Mutations in a minibinder against a carboxymuconolactone decarboxylase family protein

The target is a carboxymuconolactone decarboxylase family protein from Alphaproteobacteria.

Target sequence: MARLPYPDPKDLPEDARKLLETLPPLNIFRMIAGSGASFVPFMALINAYLNEGTLDDELRELVILRVGHLCGSAYELHHHVRVSRGLGLSEARIAATAGTLPSPHLSEAENAALAFADDLVAHVKADKALFDAARKHLGDTGIQELAIIVGVYLLVCRYLETFEIELEEKEIEGDSLEDIKRSLESQ

Starting binder sequence: NEKEENDEVFIQAYGLTFILLDEADHELKDPNASEEDRKNLEKAYEQGLQFFYDLFKGIRSPKEIAEEAKQMIFDIIESSEKRKAQ

Backbone model:
């Protein structure tokens, strides 16, 4: 059970309510819609890196999975393992994100990115050697995108865990199908 | 503006694909699902994985993916409601 009730959409500011009405009824969206001024810009930032970022899609997903493992976020891992499979990542590469680095299943660039991510999650400032190794593969823009993505998904994992947001498929209340149907019909 | 509208449709397609996969996987666990239901649900799940690939590789428009995912979700829900009504 989540620590807060999901907001009633009619109680949301107009811009948040309108945005939420266009989104699928994922539990993270339902909850974070109540976060005030941050909701609309946060969704824009997420889309920028999923849709228009310069990092390789497969490398980005491996980093997201790594952050999910470091945070112990079942919600994050559940969703992004499925994205990774959709992208065609092998189970060996997906599993490598939970293991020790470097992994023989990952490229040199991927191992460098994950090691950099580890250090950012563990410390505020990544070690210079790890920064230089990741930058060598990703370039100046890529290393900045990587740092921001690690920070975003650390925020996401902290939010998910702190508010105890449950997976949609594990519905015990029995109302999830009706909520999904109602949301889709109103679209 | 057009960029903001495209961003919203991308996130919509992305999230609807998650829901499609979750609903298909959930219904596959229903012991009362028929063999035909299970085959249809497995195909829906595989299509959801393909939607992610197409979405992130830019192969299909997010709008088309969102519309197809939405229809497939409706089909799954209606099938589930019929089984539970019996």
């Amino acid at each position: 059970m989540a620590r807060l009730p999901y907001p009633d959409p009619k109680d949301l500011p107009e811009d948040a309510r309108k945005l939420l009405e266009t989104l699928p009824p994922l539990n993270i969206f339902r909850m974070i819609a109540g976060s005030g001024a941050s909701f609309v810009p946060f969704m824009a930032l997420i889309n920028a890196y999923l849709n228009e970022g310069t990092l390789d899609d497969e490398l980005r997903e491996l980093v997201i999975l790594r952050v999910g493992h470091l945070c112990g976020s079942a919600y994050e891992l559940h969703h992004h393992v499925r994205v990774s499979r959709g992208l065609g990542l092998s189970e060996a590469r997906i599993a490598a994100t939970a293991g020790t680095l470097p992994s023989p299943h990952l490229s040199e660039a991927e191992n460098a990115a994950l090691a950099f991510a580890d250090d950012l999650v563990a410390h505020v400032k990544a070690d210079k050697a790890l920064f230089d190794a990741a930058r060598k593969h990703l370039g100046d823009t890529g290393i900045q995108e990587l740092a921001i993505i690690v920070g975003v998904y650390l925020l996401v994992c902290r939010y998910l865990e702190t508010f105890e947001i449950e997976l949609e498929e594990k519905e015990i209340e029995g109302d999830s199908l009706e909520d999904i149907k109602r949301s889709l019909e109103s679209q | 503006n057009e960029k903001e509208e495209n961003d919203e449709v991308f996130i919509q397609a992305y999230g609807l694909t998650f829901i499609l996969l979750d609903e298909a996987d959930h219904e596959l666990k229903d012991p009362n699902a028929s063999e035909e239901d299970r085959k249809n649900l497995e195909k829906a799940y595989e299509q959801g994985l393909q939607f992610f690939y197409d979405l992130f590789k830019g192969i299909r428009s997010p709008k088309e993916i969102a519309e197809e995912a939405k229809q497939m979700i409706f089909d799954i829900i209606e099938s589930s409601e019929k089984r539970k009504a019996q």

All structures and binding outcomes here are computational predictions, not measured results.

Design 1. D22T/F56Y ranks far worse than the starting binder, which remains the parent, meaning the best design so far. In the parent, binder D22 on helix 1 hydrogen-bonds to target H78 and forms a salt bridge with target R82. Binder F56 on helix 2 rests against target L50, R60, V83 and L87. The variant cannot be placed reliably on the target. Losing the carboxylate, adding a hydroxyl to a largely nonpolar site, or both could be responsible.

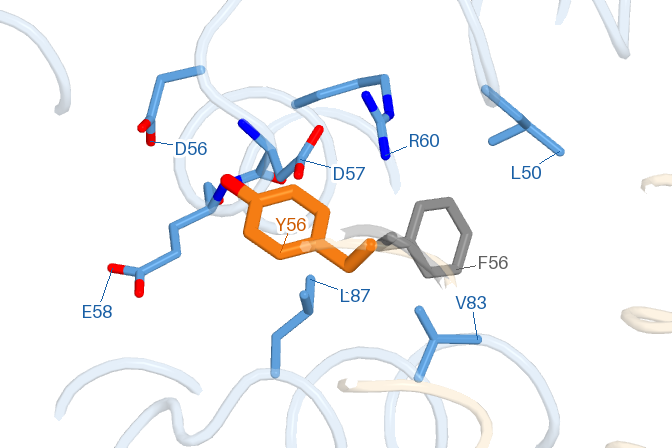
F56Y laid onto the parent's pose, with the old side chain gray, the new one orange, and target residues including L50, R60, V83 and L87 blue. Here and below, any dashes link polar atoms that lie close in one sampled model; the text goes by what most predictions agree on, which may be fewer bonds.

Design 2. Y45I/I73L is predicted to be harmful and is dropped. Binder Y45 on helix 2 only grazes target R82, and isoleucine there finds no lasting contact. On helix 3, binder L73 meets target L184 just as I73 does. These small differences do not explain the loss.

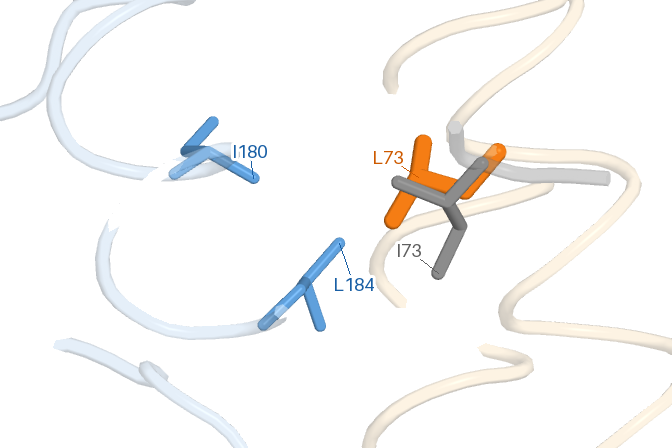
I73L beside target I180 and L184.

Design 3. With Q12R/D22P, predicted affinity falls sharply, so the parent stays. Binder Q12 hydrogen-bonds to target Q187 and the backbone of target T22 in the parent, but the variant has no dependable bound structure to compare. Proline removes the charge that pairs with target R82 and lacks the backbone NH a helix needs. That makes D22P a plausible cause, although Q12R may contribute.

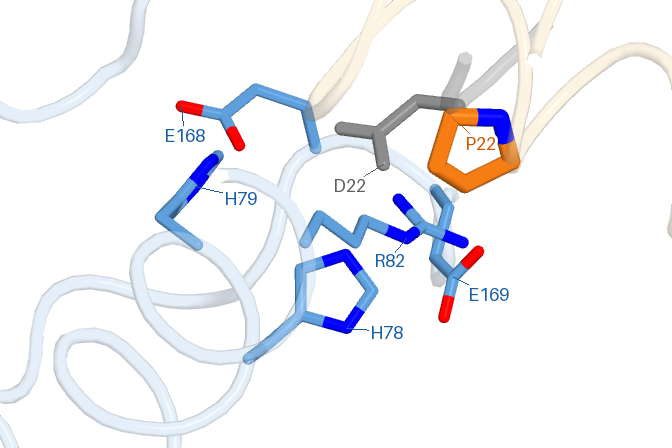
D22P laid onto the parent's pose, near target H78, H79, R82, E168 and E169.

Design 4. I11N/Y53F comes out far behind in the prediction and is set aside. In the parent, binder I11 lies against target L23 and N47, and binder Y53 covers target G86 and L87. The variant's placement is uncertain. Trading a hydrophobic side chain for an amide, which is costly to bury, seems more disruptive than removing a ring's hydroxyl, but neither mutation is tested alone.

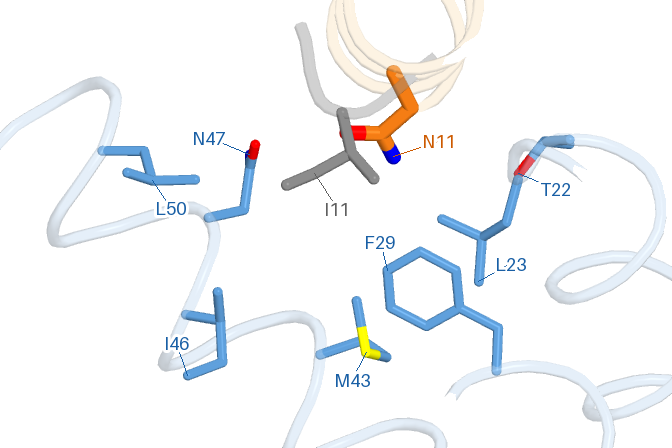
I11N among target residues including L23, F29, M43 and N47.

Design 5. Y45E is predicted to be harmless, ranking about level with the parent, and is not carried forward. Glutamate might in principle pair with target R82, which the tyrosine brushes, but it forms no persistent contact. Binder position 45 appears to contribute little.

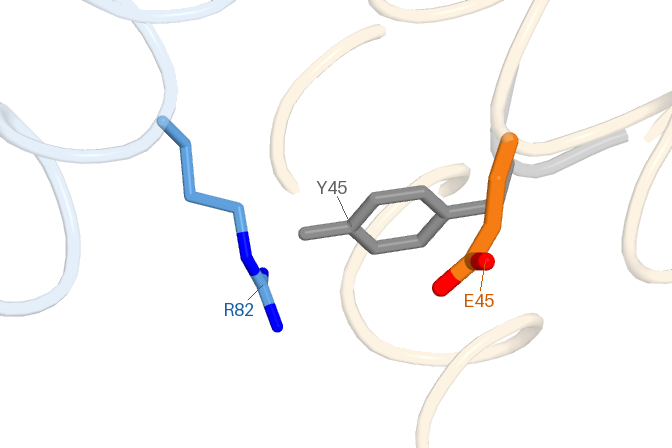
Y45E shown with target R82.

Design 6. D22R is expected to give a weaker binder and is not kept. The aspartate's links to target H78 and R82 disappear, and the binder adopts a different pose. There, binder R22 touches target I172 and forms a salt bridge with target D175, while sitting near the like charge of target R85. The original site probably prefers a short acid, and a new salt bridge elsewhere does not make up for leaving it.

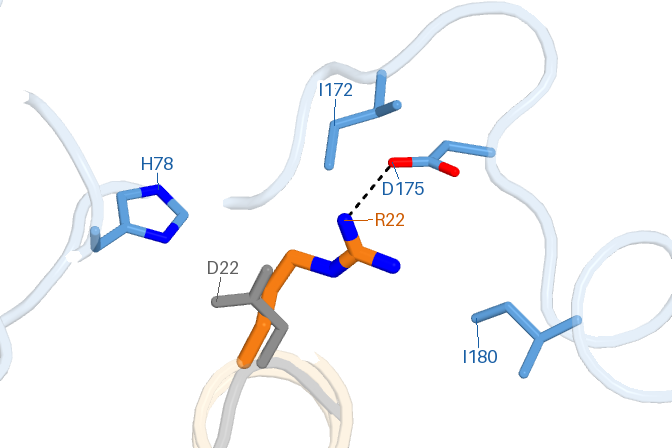
D22R with the old binder laid onto the new pose, near target H78, I172, D175 and I180.

Design 7. L49Y/F74M ranks worse, leaving the parent in place. Binder Y49 keeps the leucine's contacts with target R85 and G86 and adds target R82. Binder M74 keeps target L184 and E185 and adds target K181, while binder E23 and H26 both reach target I172. The contacts give no clear reason for the decline, and they show that touching more residues need not mean a better fit.

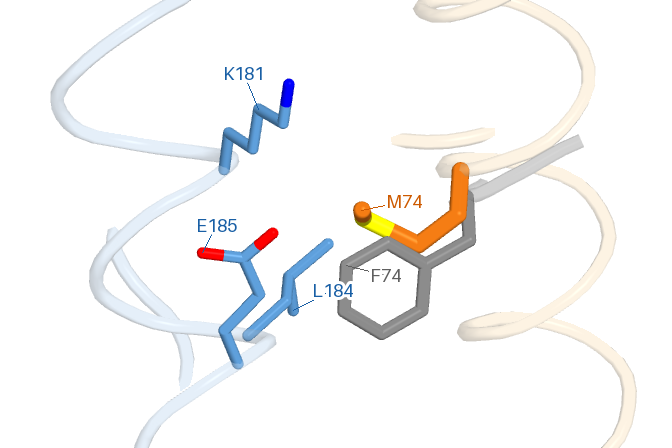
F74M beside target K181, L184 and E185.

Design 8. K57Y/K70Q is predicted to be very harmful and is discarded. In the parent, binder K57 lies at the fringe of target D57, E58 and L87, while binder K70 leans on target L184 and hydrogen-bonds to its backbone. No convincing complex emerges for the variant. Tyrosine removes a positive charge near two acids, and glutamine has less reach than lysine, so either mutation could matter.

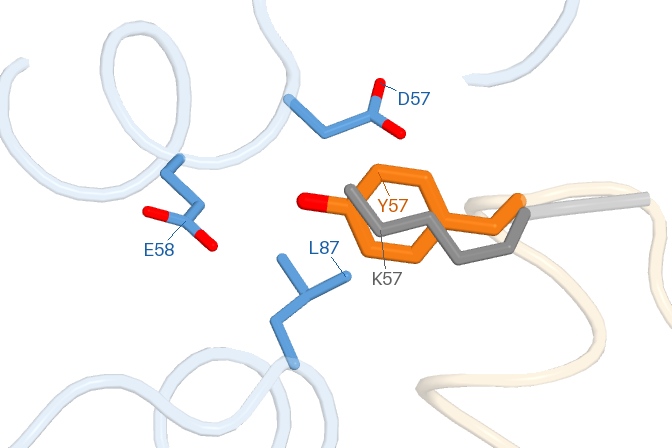
K57Y laid onto the parent's pose, near target D57, E58 and L87.

Design 9. F74N leaves predicted affinity about unchanged, and the parent is retained. The binder's phenylalanine lies across target L184 and E185, whereas asparagine only skims L184. Elsewhere, binder H26 gains target I172 and binder I19 loses target L26. The large ring at binder position 74 seems dispensable despite its contacts.

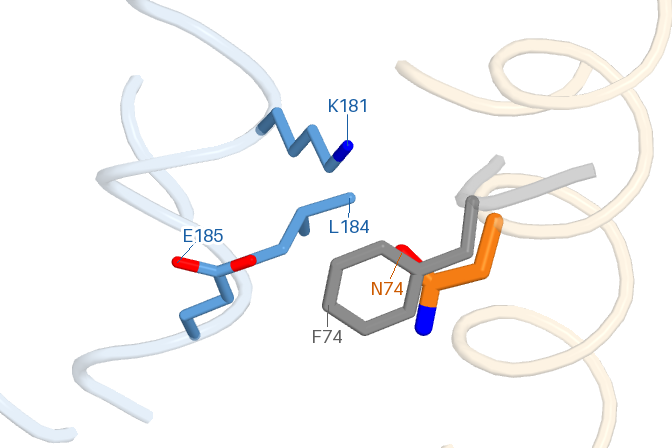
F74N beside target K181, L184 and E185.

Design 10. F10Y ranks far worse and is dropped. Binder F10 on helix 1 nestles against target N47, L50 and N51, and with tyrosine the model finds no trustworthy pose. Only a hydroxyl has been added, which suggests that the ring's tip has no spare room or no suitable hydrogen-bond partner.

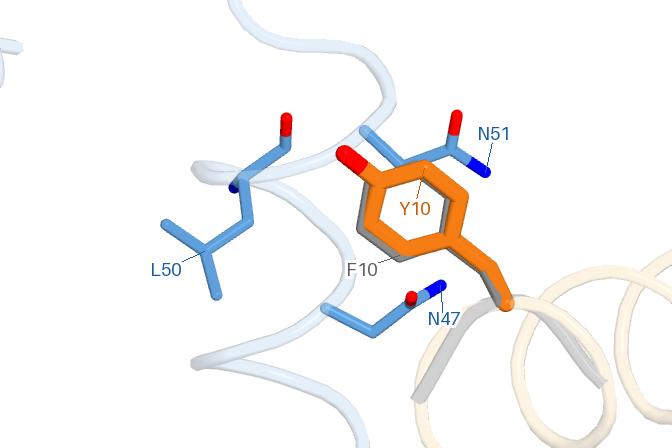
F10Y laid onto the parent's pose, with target N47, L50 and N51.

Design 11. F10I is expected to make a much weaker binder, so F10 stays. Again the bound arrangement is unresolved. Isoleucine is nonpolar, but its shorter, branched side chain probably cannot cover target N47, L50 and N51 as a flat ring does. Shape appears to matter here along with hydrophobicity.

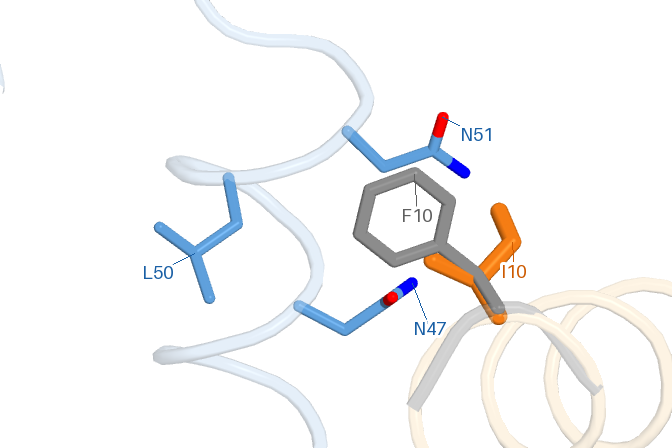
F10I laid onto the parent's pose, with target N47, L50 and N51.

Design 12. E8I/D25S comes out ahead in the prediction and becomes the parent. Binder E8 scarcely reaches target L19, whereas I8 makes a hydrophobic contact with it. Further along helix 1, binder S25 replaces the aspartate's salt bridge to target R82 with a hydrogen bond and removes a negative charge near target E169. Better packing, less repulsion or both may explain the gain, which comes even though binder Q12 loses its hydrogen bond to target Q187 and binder I77 leaves target K181.

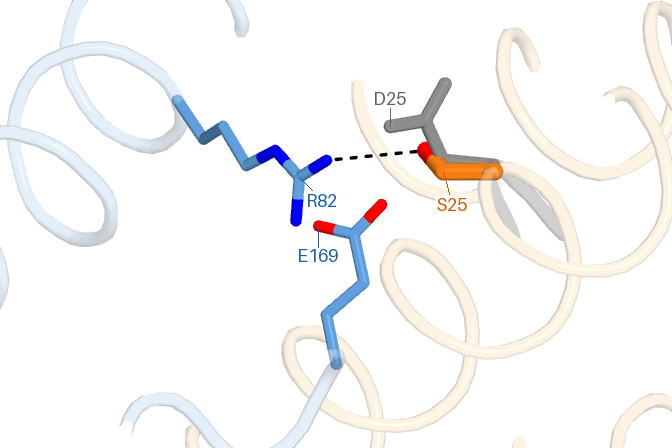
D25S with target R82 and E169.

Design 13. Predicted affinity falls with L16F/E81P, and neither mutation is kept. Binder F16 retains the leucine's contact with target P24 and adds target S183. Binder P81 gives up the glutamate's salt bridge to target K181, sheds its like-charge approach to target E178, and may fray helix 3. Binder D7 also loses its hold on target N47, while binder E23 gains target I172. The cost cannot be assigned to one mutation.

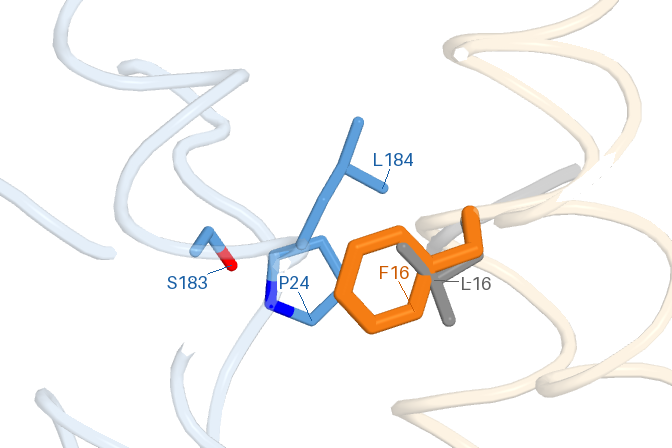
L16F near target P24, S183 and L184.

Design 14. F10H/I73M ranks worse than the parent and is set aside. Binder F10 sits against target L50 and N51, but the smaller, more polar histidine only brushes N51. Likewise, binder M73 makes glancing contact with target I180 and L184, where I73 rests on L184. Looser packing at either site could account for the result.

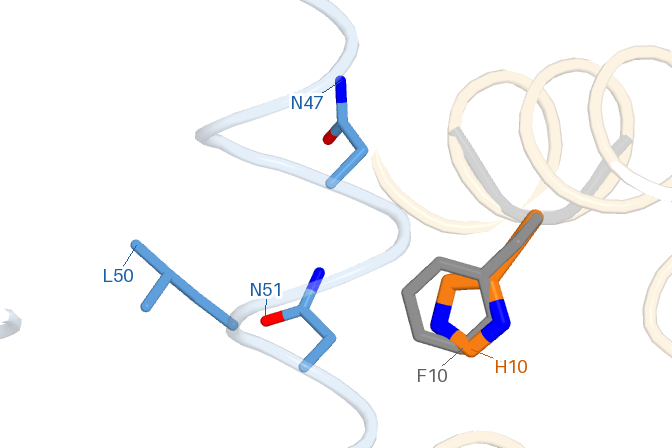
F10H with target N47, L50 and N51.

Design 15. D7M is predicted to be helpful and is carried forward. Binder D7 hydrogen-bonds to target N47 but lies near the like charge of target E52. Methionine gives up that bond and stretches across target M43, A44 and N47. Binder L16 also gains target L184, while binder K3 loses its salt bridge to target E52 and binder I11 loses target N47. Covering a nonpolar patch and easing repulsion probably outweigh those losses.

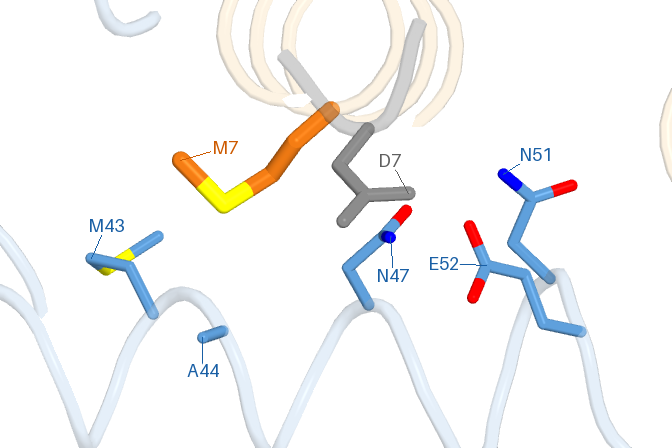
D7M among target M43, A44, N47, N51 and E52.

Design 16. L21S/F74V comes out far behind in the prediction and is discarded. In the parent, binder L21 lies along target R82 and binder F74 touches target K181. The variant has no reliable pose. Since an earlier parent tolerates F74N, suspicion falls on the loss of leucine's nonpolar bulk, though valine is a poor helix former and may share the blame.

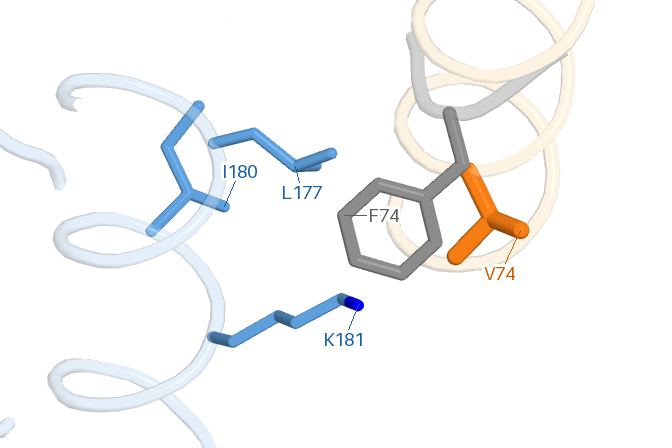
F74V laid onto the parent's pose, near target L177, I180 and K181.

Design 17. I8N/Q12R is expected to be a weaker binder, and the parent stands. Binder N8 exchanges the hydrophobic contact with target L19 for contact and a hydrogen bond with target T22. Binder R12 loses the glutamine's bond to that threonine's backbone and only skirts target T22, P24 and Q187. Other contacts shift too, including the loss of binder L16 from target L184. Either mutation could be costly.

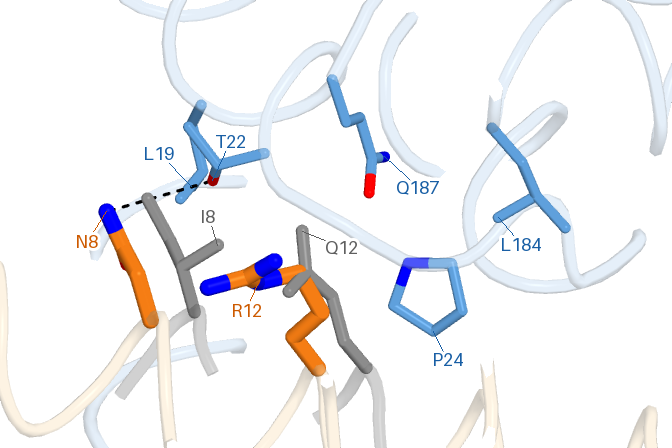
I8N/Q12R with target L19, T22, P24, L184 and Q187.

Design 18. With L16N/E23V, predicted affinity rises, and both mutations are kept. Binder L16 touches target P24 and L184, whereas N16 hydrogen-bonds to target Q187. Binder position 23 moves from target I172 to target L177 as glutamate becomes valine. Binder Q12 gains contact with target Q187, while binder I11 loses target P24 and binder L49 loses target R85. Pairing amide with amide, and valine with leucine, may both help, but their effects are not separated.

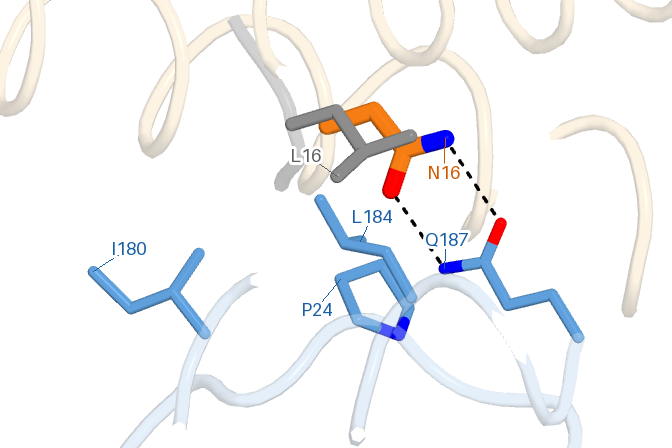
L16N near target P24, I180, L184 and Q187.

The best design overall is design 18, which carries D7M/E8I/L16N/E23V/D25S. It ranks far better than the starting binder, and its interface is predicted with confidence.

Final binder sequence: NEKEENMIVFIQAYGNTFILLDVASHELKDPNASEEDRKNLEKAYEQGLQFFYDLFKGIRSPKEIAEEAKQMIFDIIESSEKRKAQ

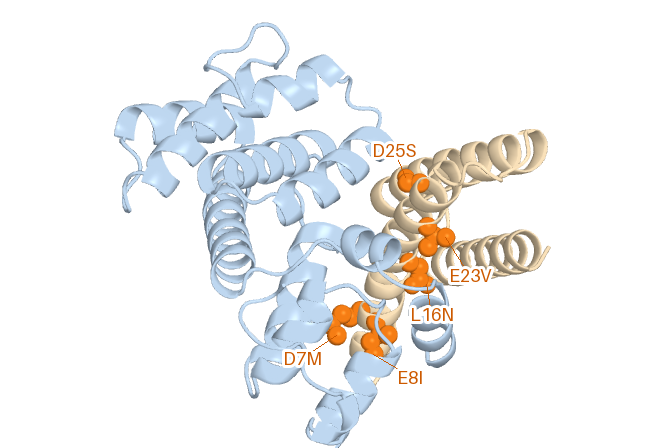
The whole final complex, with the target pale blue, the binder pale orange, and side chains that differ from the start as orange spheres.

The predictions favor a binder whose first helix begins with a hydrophobic face. Binder M7 covers target M43 and A44, binder I8 meets target L19, and binder I11 contacts target L23, F29 and M43. Of the retained mutations, only D7M is shown to help by itself. At binder position 10, against target L50 and N51, phenylalanine is strongly preferred to tyrosine or isoleucine.

Further along, the favored binder keeps a short acid, D22, for target H78 and R82, with binder L21 and a small, neutral S25 also engaging that arginine. It offers the amides Q12 and N16 to the target's T22 backbone and Q187, and a nonpolar V23 to target L177. Binder F18, F52 and F56 surround target V83, and binder K70 and I73 meet target L184, although none of these is tested alone. Binder positions 45 and 74 each tolerate a polar replacement.

The predictions argue against replacing binder F10 or reversing the charge of binder D22. Less certainly, because the mutations come in pairs, they disfavor proline within the helices, polar replacements for binder I8, I11 or L21, and the joint loss of binder K57 and K70.